The target is a DUF2384 domain-containing protein from Pseudomonadota.

Target sequence: MTNANAALNSAQSRKTMSGAGLRTFFNIADLWKLNGKECMTLLGVTNESTYYKWKKNPDCCTLARDTLERLSYILGIYKALQILLPREDAADDWIKKANNAPLFNGRSALDRMLSGNVVDLFIVRQYLDAQRGGI

Starting minibinder: VSPHSSPTRRRLRESIRDLMRAAEVALRDIAALRASGLASDDEEEERAHYSLFAERPLVILPGL

Backbone model:
Amino acid sequence: MTNANAALNSAQSRKTMSGAGLRTFFNIADLWKLNGKECMTLLGVTNESTYYKWKKNPDCCTLARDTLERLSYILGIYKALQILLPREDAADDWIKKANNAPLFNGRSALDRMLSGNVVDLFIVRQYLDAQRGGI
Amino acid sequence: VSPHSSPTRRRLRESIRDLMRAAEVALRDIAALRASGLASDDEEEERAHYSLFAERPLVILPGL
Repeated sequence: MTNANAALNSAQSRKTMSGAGLRTFFNIADLWKLNGKECMTLLGVTNESTYYKWKKNPDCCTLARDTLERLSYILGIYKALQILLPREDAADDWIKKANNAPLFNGRSALDRMLSGNVVDLFIVRQYLDAQRGGI
Repeated sequence: VSPHSSPTRRRLRESIRDLMRAAEVALRDIAALRASGLASDDEEEERAHYSLFAERPLVILPGL
């Protein structure tokens, strides 16, 4: 495989992941009952035209690294919840529930995730991964 | 919602499966770039995120 072929394959893989990633995100958002503003904040997208283009046609585009990073944390949160909370309704409801753990201090995990900062997505994912290890 | 799969949960399982497959391909492409000495620091960082996309369940459920 040549260097040019490897670079072309990498670009195709990112495009394919972008489409599947967006479809996955919007399905999670439906289960978590998120509105459009919340979704834009989690994705780190401020341009409404871009957001609605993604929502209507998730396969349209290749996502930036920051957006793929955010998706990885959001999927990690979803997967950890499915492990930790065997009832699907409990797992889907958890993100909005008030939480007294010091990280959340009586607010929901979603509230922290809606800061707009990618680091808060990472922190919530790490918290849940630690809960899996402490079970 | 019933204990049976909803349309949204079915679509979610399908899109996760598609994402896992795409991430496995992306990880192989990065490995090829590493072997050629061409992987950038950005591609190294992306590997962790692609690995999460590719993560498979550790539990095998009989009959499912």

All structures and effects described here are computed predictions and may differ from real binding.

## Round 1: A23S

Binder A23, in helix 1, only grazed target M17. If the binder was given A23S, it was predicted to bind about as strongly, so the starting design remained the baseline. The serine packed against M17, and binder Y50 gained a hydrogen bond to target R14, while binder L19 traded target M17 for T24. These small adjustments may have canceled out.

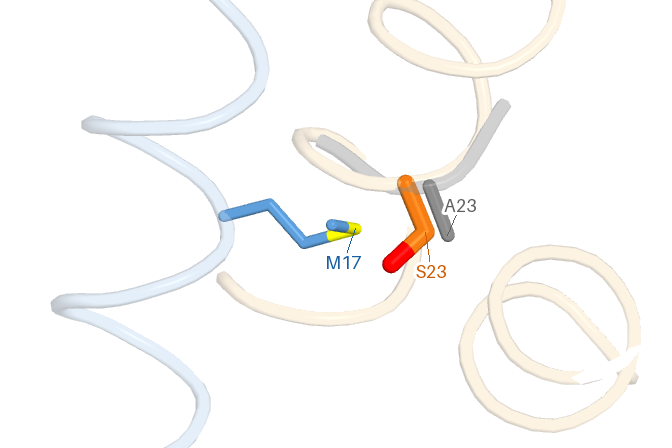
A23S beside target M17, with the old side chain in gray, the new one in orange and the target in blue. Here and below, any dashes link polar atoms that lie close in one sampled model; the description keeps to bonds found in a majority of the models.

## Round 2: D18W

Binder D18, in helix 1, formed a salt bridge with target R23. When D18W was modeled, the complex was greatly destabilized, and the change was dropped. No reliable binding arrangement emerged. Losing the charge pair, adding a bulky ring, or both could have been responsible.

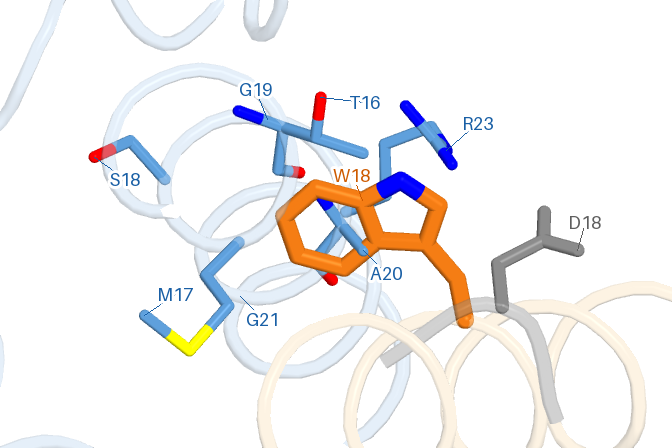
D18W laid onto the earlier pose, near target M17, A20 and R23.

## Round 3: H49A

In helix 2, binder H49 lay against target E69, S72 and Y73 and hydrogen-bonded to S72. The binder bearing H49A was predicted to engage the target about as tightly as the baseline, which stayed in place. Alanine only brushed target L68, E69 and S72, suggesting that the histidine's contacts had brought little net benefit in this pose.

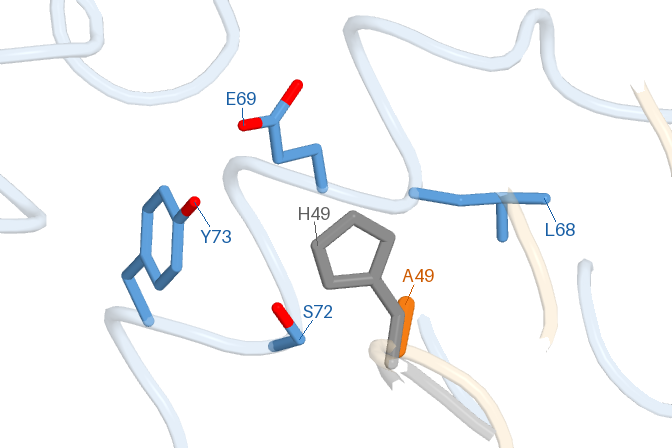
H49A with target L68, E69, S72 and Y73.

## Round 4: E46Q

Binder E46, in helix 2, made a salt bridge with target R14 and packed against target R65. With E46Q, the binder was expected to bind about as strongly, and the baseline stood. Glutamine kept the packing but lost the salt bridge, so that charge pair appeared dispensable.

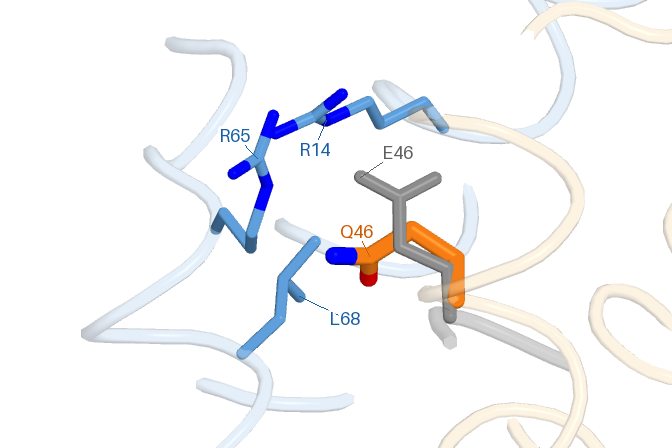
E46Q with target R14, R65 and L68.

## Round 5: V25I

Binder V25, in helix 1, made only glancing contact with target S13. Modeling V25I left the complex essentially unaffected, and the change was not kept. Isoleucine touched S13 just as lightly, its extra carbon apparently finding nothing to fill.

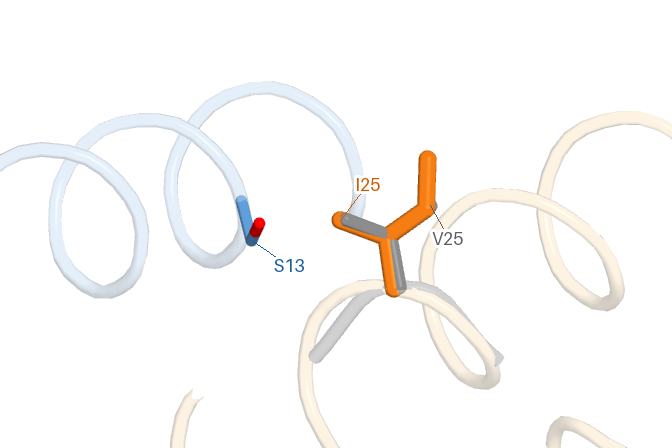
V25I beside target S13.

## Round 6: E46L

This change returned to binder E46, the glutamate paired with target R14 and resting on target R65. The binder bearing E46L was predicted to engage the target more tightly, and it became the baseline.

Leucine packed against target R65 and L68. Nearby, binder E45 gained packing with target R65, and binder L52 with target L75. Since glutamine had removed the same charge without benefit, the gain probably came from leucine's hydrophobic surface, which suits both another leucine and the hydrocarbon stem of an arginine.

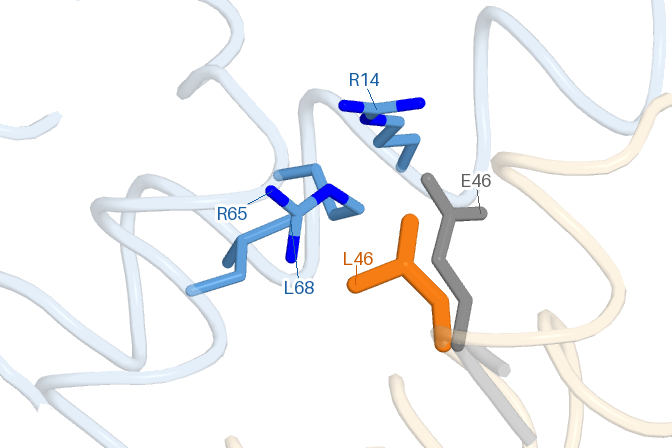
E46L with target R14, R65 and L68.

## Round 7: R47D

Binder R47, in helix 2, had no consistent contact with the target. If edited by R47D, the binder was expected to bind about as strongly as the E46L baseline, which was retained. Aspartate found no partner either, which likely explains why reversing the charge mattered so little.

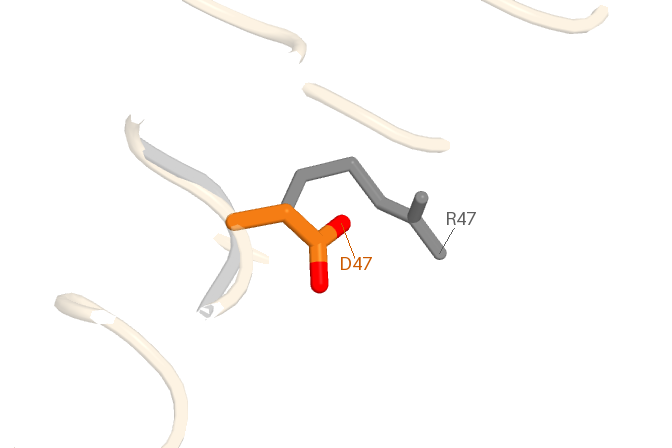
R47D, with no target residue close enough to draw.

## Round 8: T8S

Binder T8, in helix 1, rested on target N27 and L31. When T8S was modeled, the complex was about as stable, and the baseline held. Serine, a methyl group smaller, only skimmed L31, while binder L12 and L19 lost their packing with target T24 and M17, respectively. These contacts seemed to contribute little.

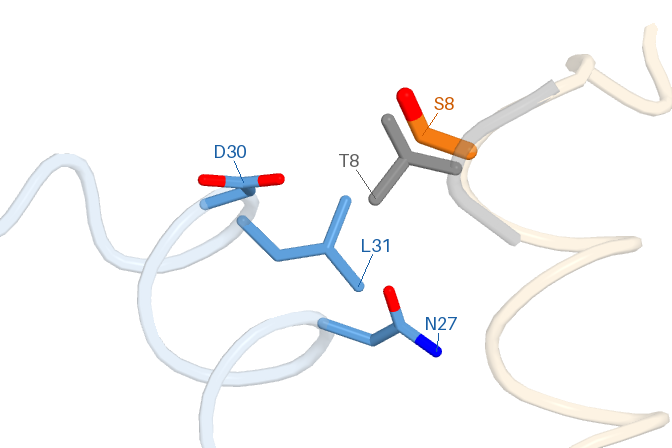
T8S with target N27, D30 and L31.

## Round 9: I16L

Binder I16, in helix 1, packed against target L75. The I16L binder was computed to engage the target about as tightly as the baseline and was set aside. Leucine kept that contact and added target T24, while binder L19 lost target M17. The two similarly sized hydrophobic side chains appeared interchangeable here.

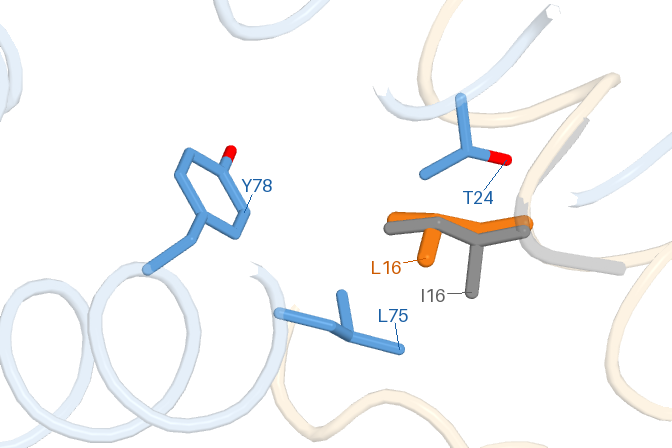
I16L with target T24, L75 and Y78.

## Round 10: Y50K

Binder Y50, in helix 2, lay against target M17. With Y50K, the binder was predicted to bind less strongly, so tyrosine stayed.

Lysine made no lasting contact. Binder L19 also lost M17, and binder D42 lost its packing and salt bridge with target R65. Binder L52 gained contacts with target E69 and S72, but binder R56 came near the like-charged target R132. A flexible, charged side chain was probably a poor substitute for an aromatic ring against methionine.

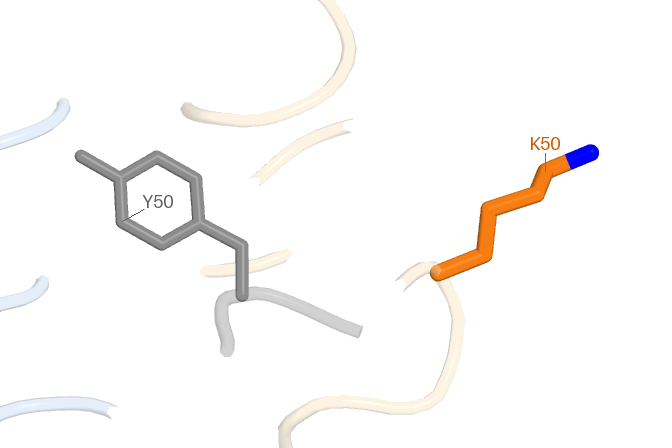
Y50K, with the old binder laid onto the new pose.

## Round 11: L52G

Binder L52, in helix 2, touched target S72, L75 and G76 and made a backbone hydrogen bond to target K79. When L52G was modeled, the stability of the complex hardly moved, and leucine was retained. Glycine lost the packing but kept the hydrogen bond, which needs no binder side chain. The leucine's packing was apparently less valuable than it looked.

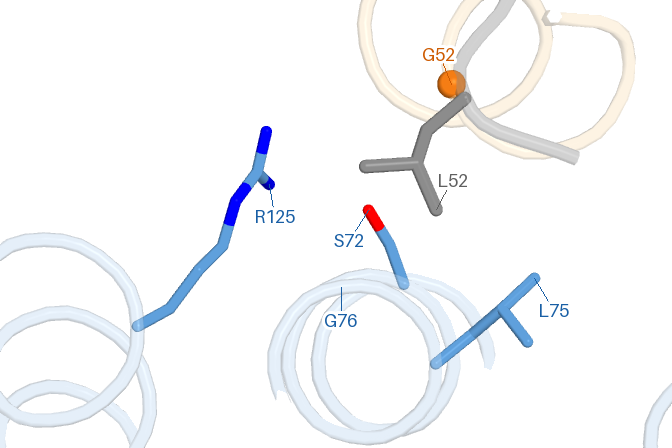
L52G with target S72, L75, G76 and R125.

## Round 12: E43Y

In the baseline, binder E43 in helix 2 hydrogen-bonded to target S10. The binder bearing E43Y was predicted to engage the target less tightly and was discarded.

Tyrosine found no stable partner, and the pose shifted. Binder D42 reached target A7 and S10, and binder E45 reached target R14, but helix 1 lost packing with target S10, G21 and L75. The glutamate may have helped hold the binder in register, although the ring's bulk could also have caused the shift.

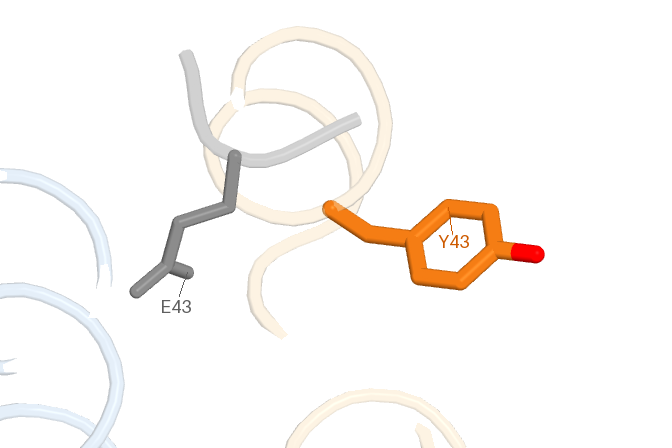
E43Y, with the old binder overlaid on the new pose.

## Round 13: L61Q

Binder L61, at the end of helix 2, had no persistent target contact. If given L61Q, the binder was expected to bind about as strongly, leaving the baseline as it was. Glutamine was equally unengaged, so the added polarity probably had little to act on.

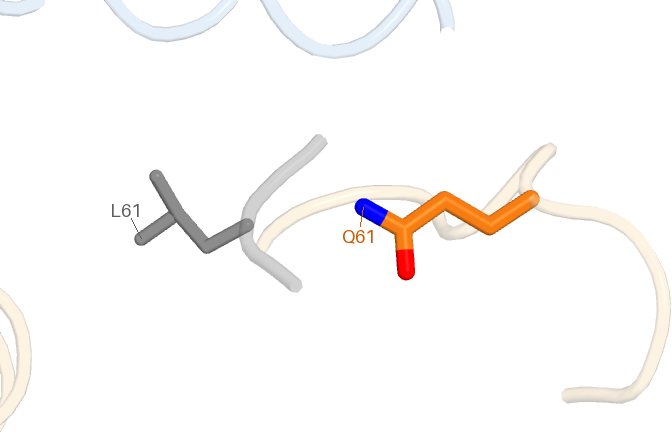
L61Q, with the old binder placed onto the new pose.

## Round 14: P3N

Binder P3, in the N-terminal loop, did not touch the target consistently. The modeled complex was essentially unaffected by P3N, and the change was not carried forward. Asparagine formed no lasting contact either, suggesting that this position contributed little to the interface.

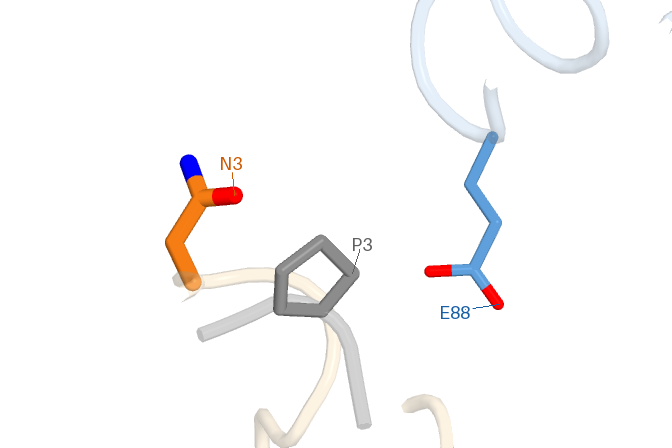
P3N near target E88.

## Round 15: L12Q

Binder L12, in helix 1, nestled among target T24, N27, I28 and Y78. The binder bearing L12Q was predicted to engage the target far less tightly than the baseline and was rejected. It could not be placed on the target with confidence. Leucine likely served as a hydrophobic anchor, at a site where a polar amide would shed water without adequate compensation.

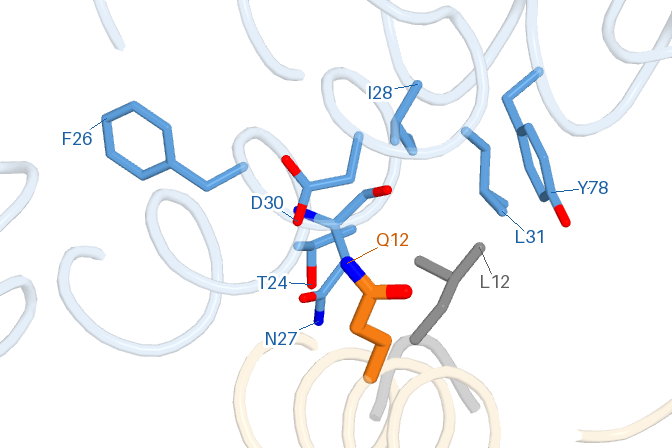
L12Q laid onto the earlier pose, among target T24, N27, I28, L31 and Y78.

## Round 16: P57A

Binder P57 sat within helix 2 and had no regular target contact. With P57A, the binder was predicted to bind more strongly, and it became the baseline.

Alanine made no steady contact either, but the interface changed elsewhere. Binder D29, I30 and H49 gained packing with target S13, R14 and R65, respectively, while binder I16, L19 and D42 lost it with target L75, M17 and R65. Proline lacks the backbone NH that a helix uses for hydrogen bonding, so alanine may have let helix 2 settle differently. The contacts alone did not explain the gain.

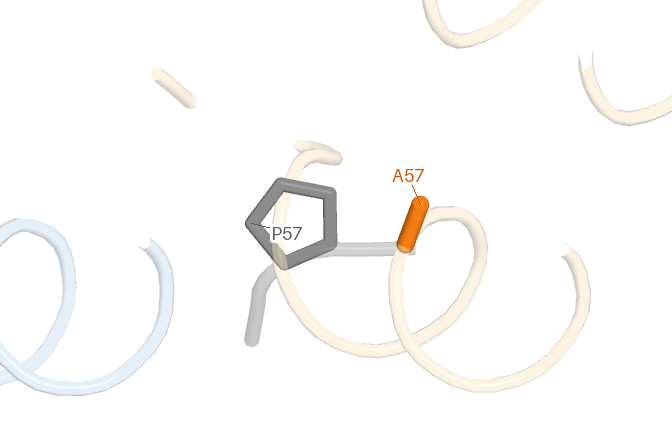
P57A, with the old binder superimposed on the new pose.

## What the predictions favored

The best design carried E46L+P57A and was predicted to be far better than the starting binder.

Final sequence: VSPHSSPTRRRLRESIRDLMRAAEVALRDIAALRASGLASDDEEELRAHYSLFAERALVILPGL

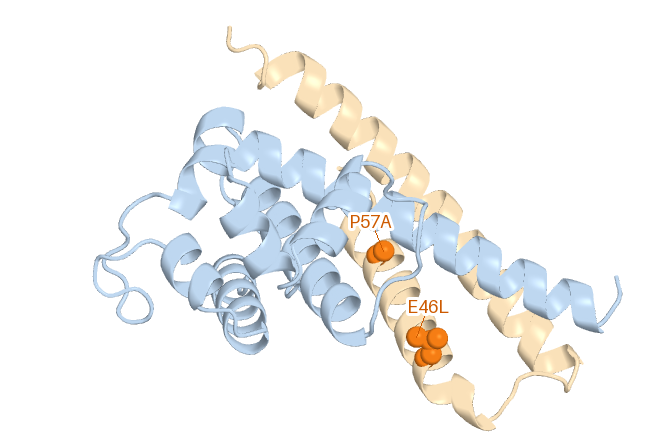
The final complex, with the target in pale blue, the binder in pale orange and the E46L+P57A side chains as orange spheres.

In helix 1, the predictions favored a hydrophobic side chain at binder position 12, against target I28 and Y78, and a small acidic one at 18, opposite target R23. Binder R9 and R11 supplied further salt bridges, S15 supplied hydrogen bonds, and L19, A22 and A26 added packing, though none of these was varied.

In helix 2, the predictions preferred aromatic Y50 to lysine against target M17, which binder F53 also covered. Leucine did better than glutamate or glutamine at position 46, and helix-friendly alanine did better than proline at 57. In the final model, L46 no longer made steady contact, while binder I60, P62 and L64 reached the region around target K79, so the benefit of both changes may have depended partly on how the helix was seated.

The predictions argued against a polar side chain at binder position 12, a bulky aromatic in place of the acid at 18 or 43, and a positive charge in place of the ring at 50.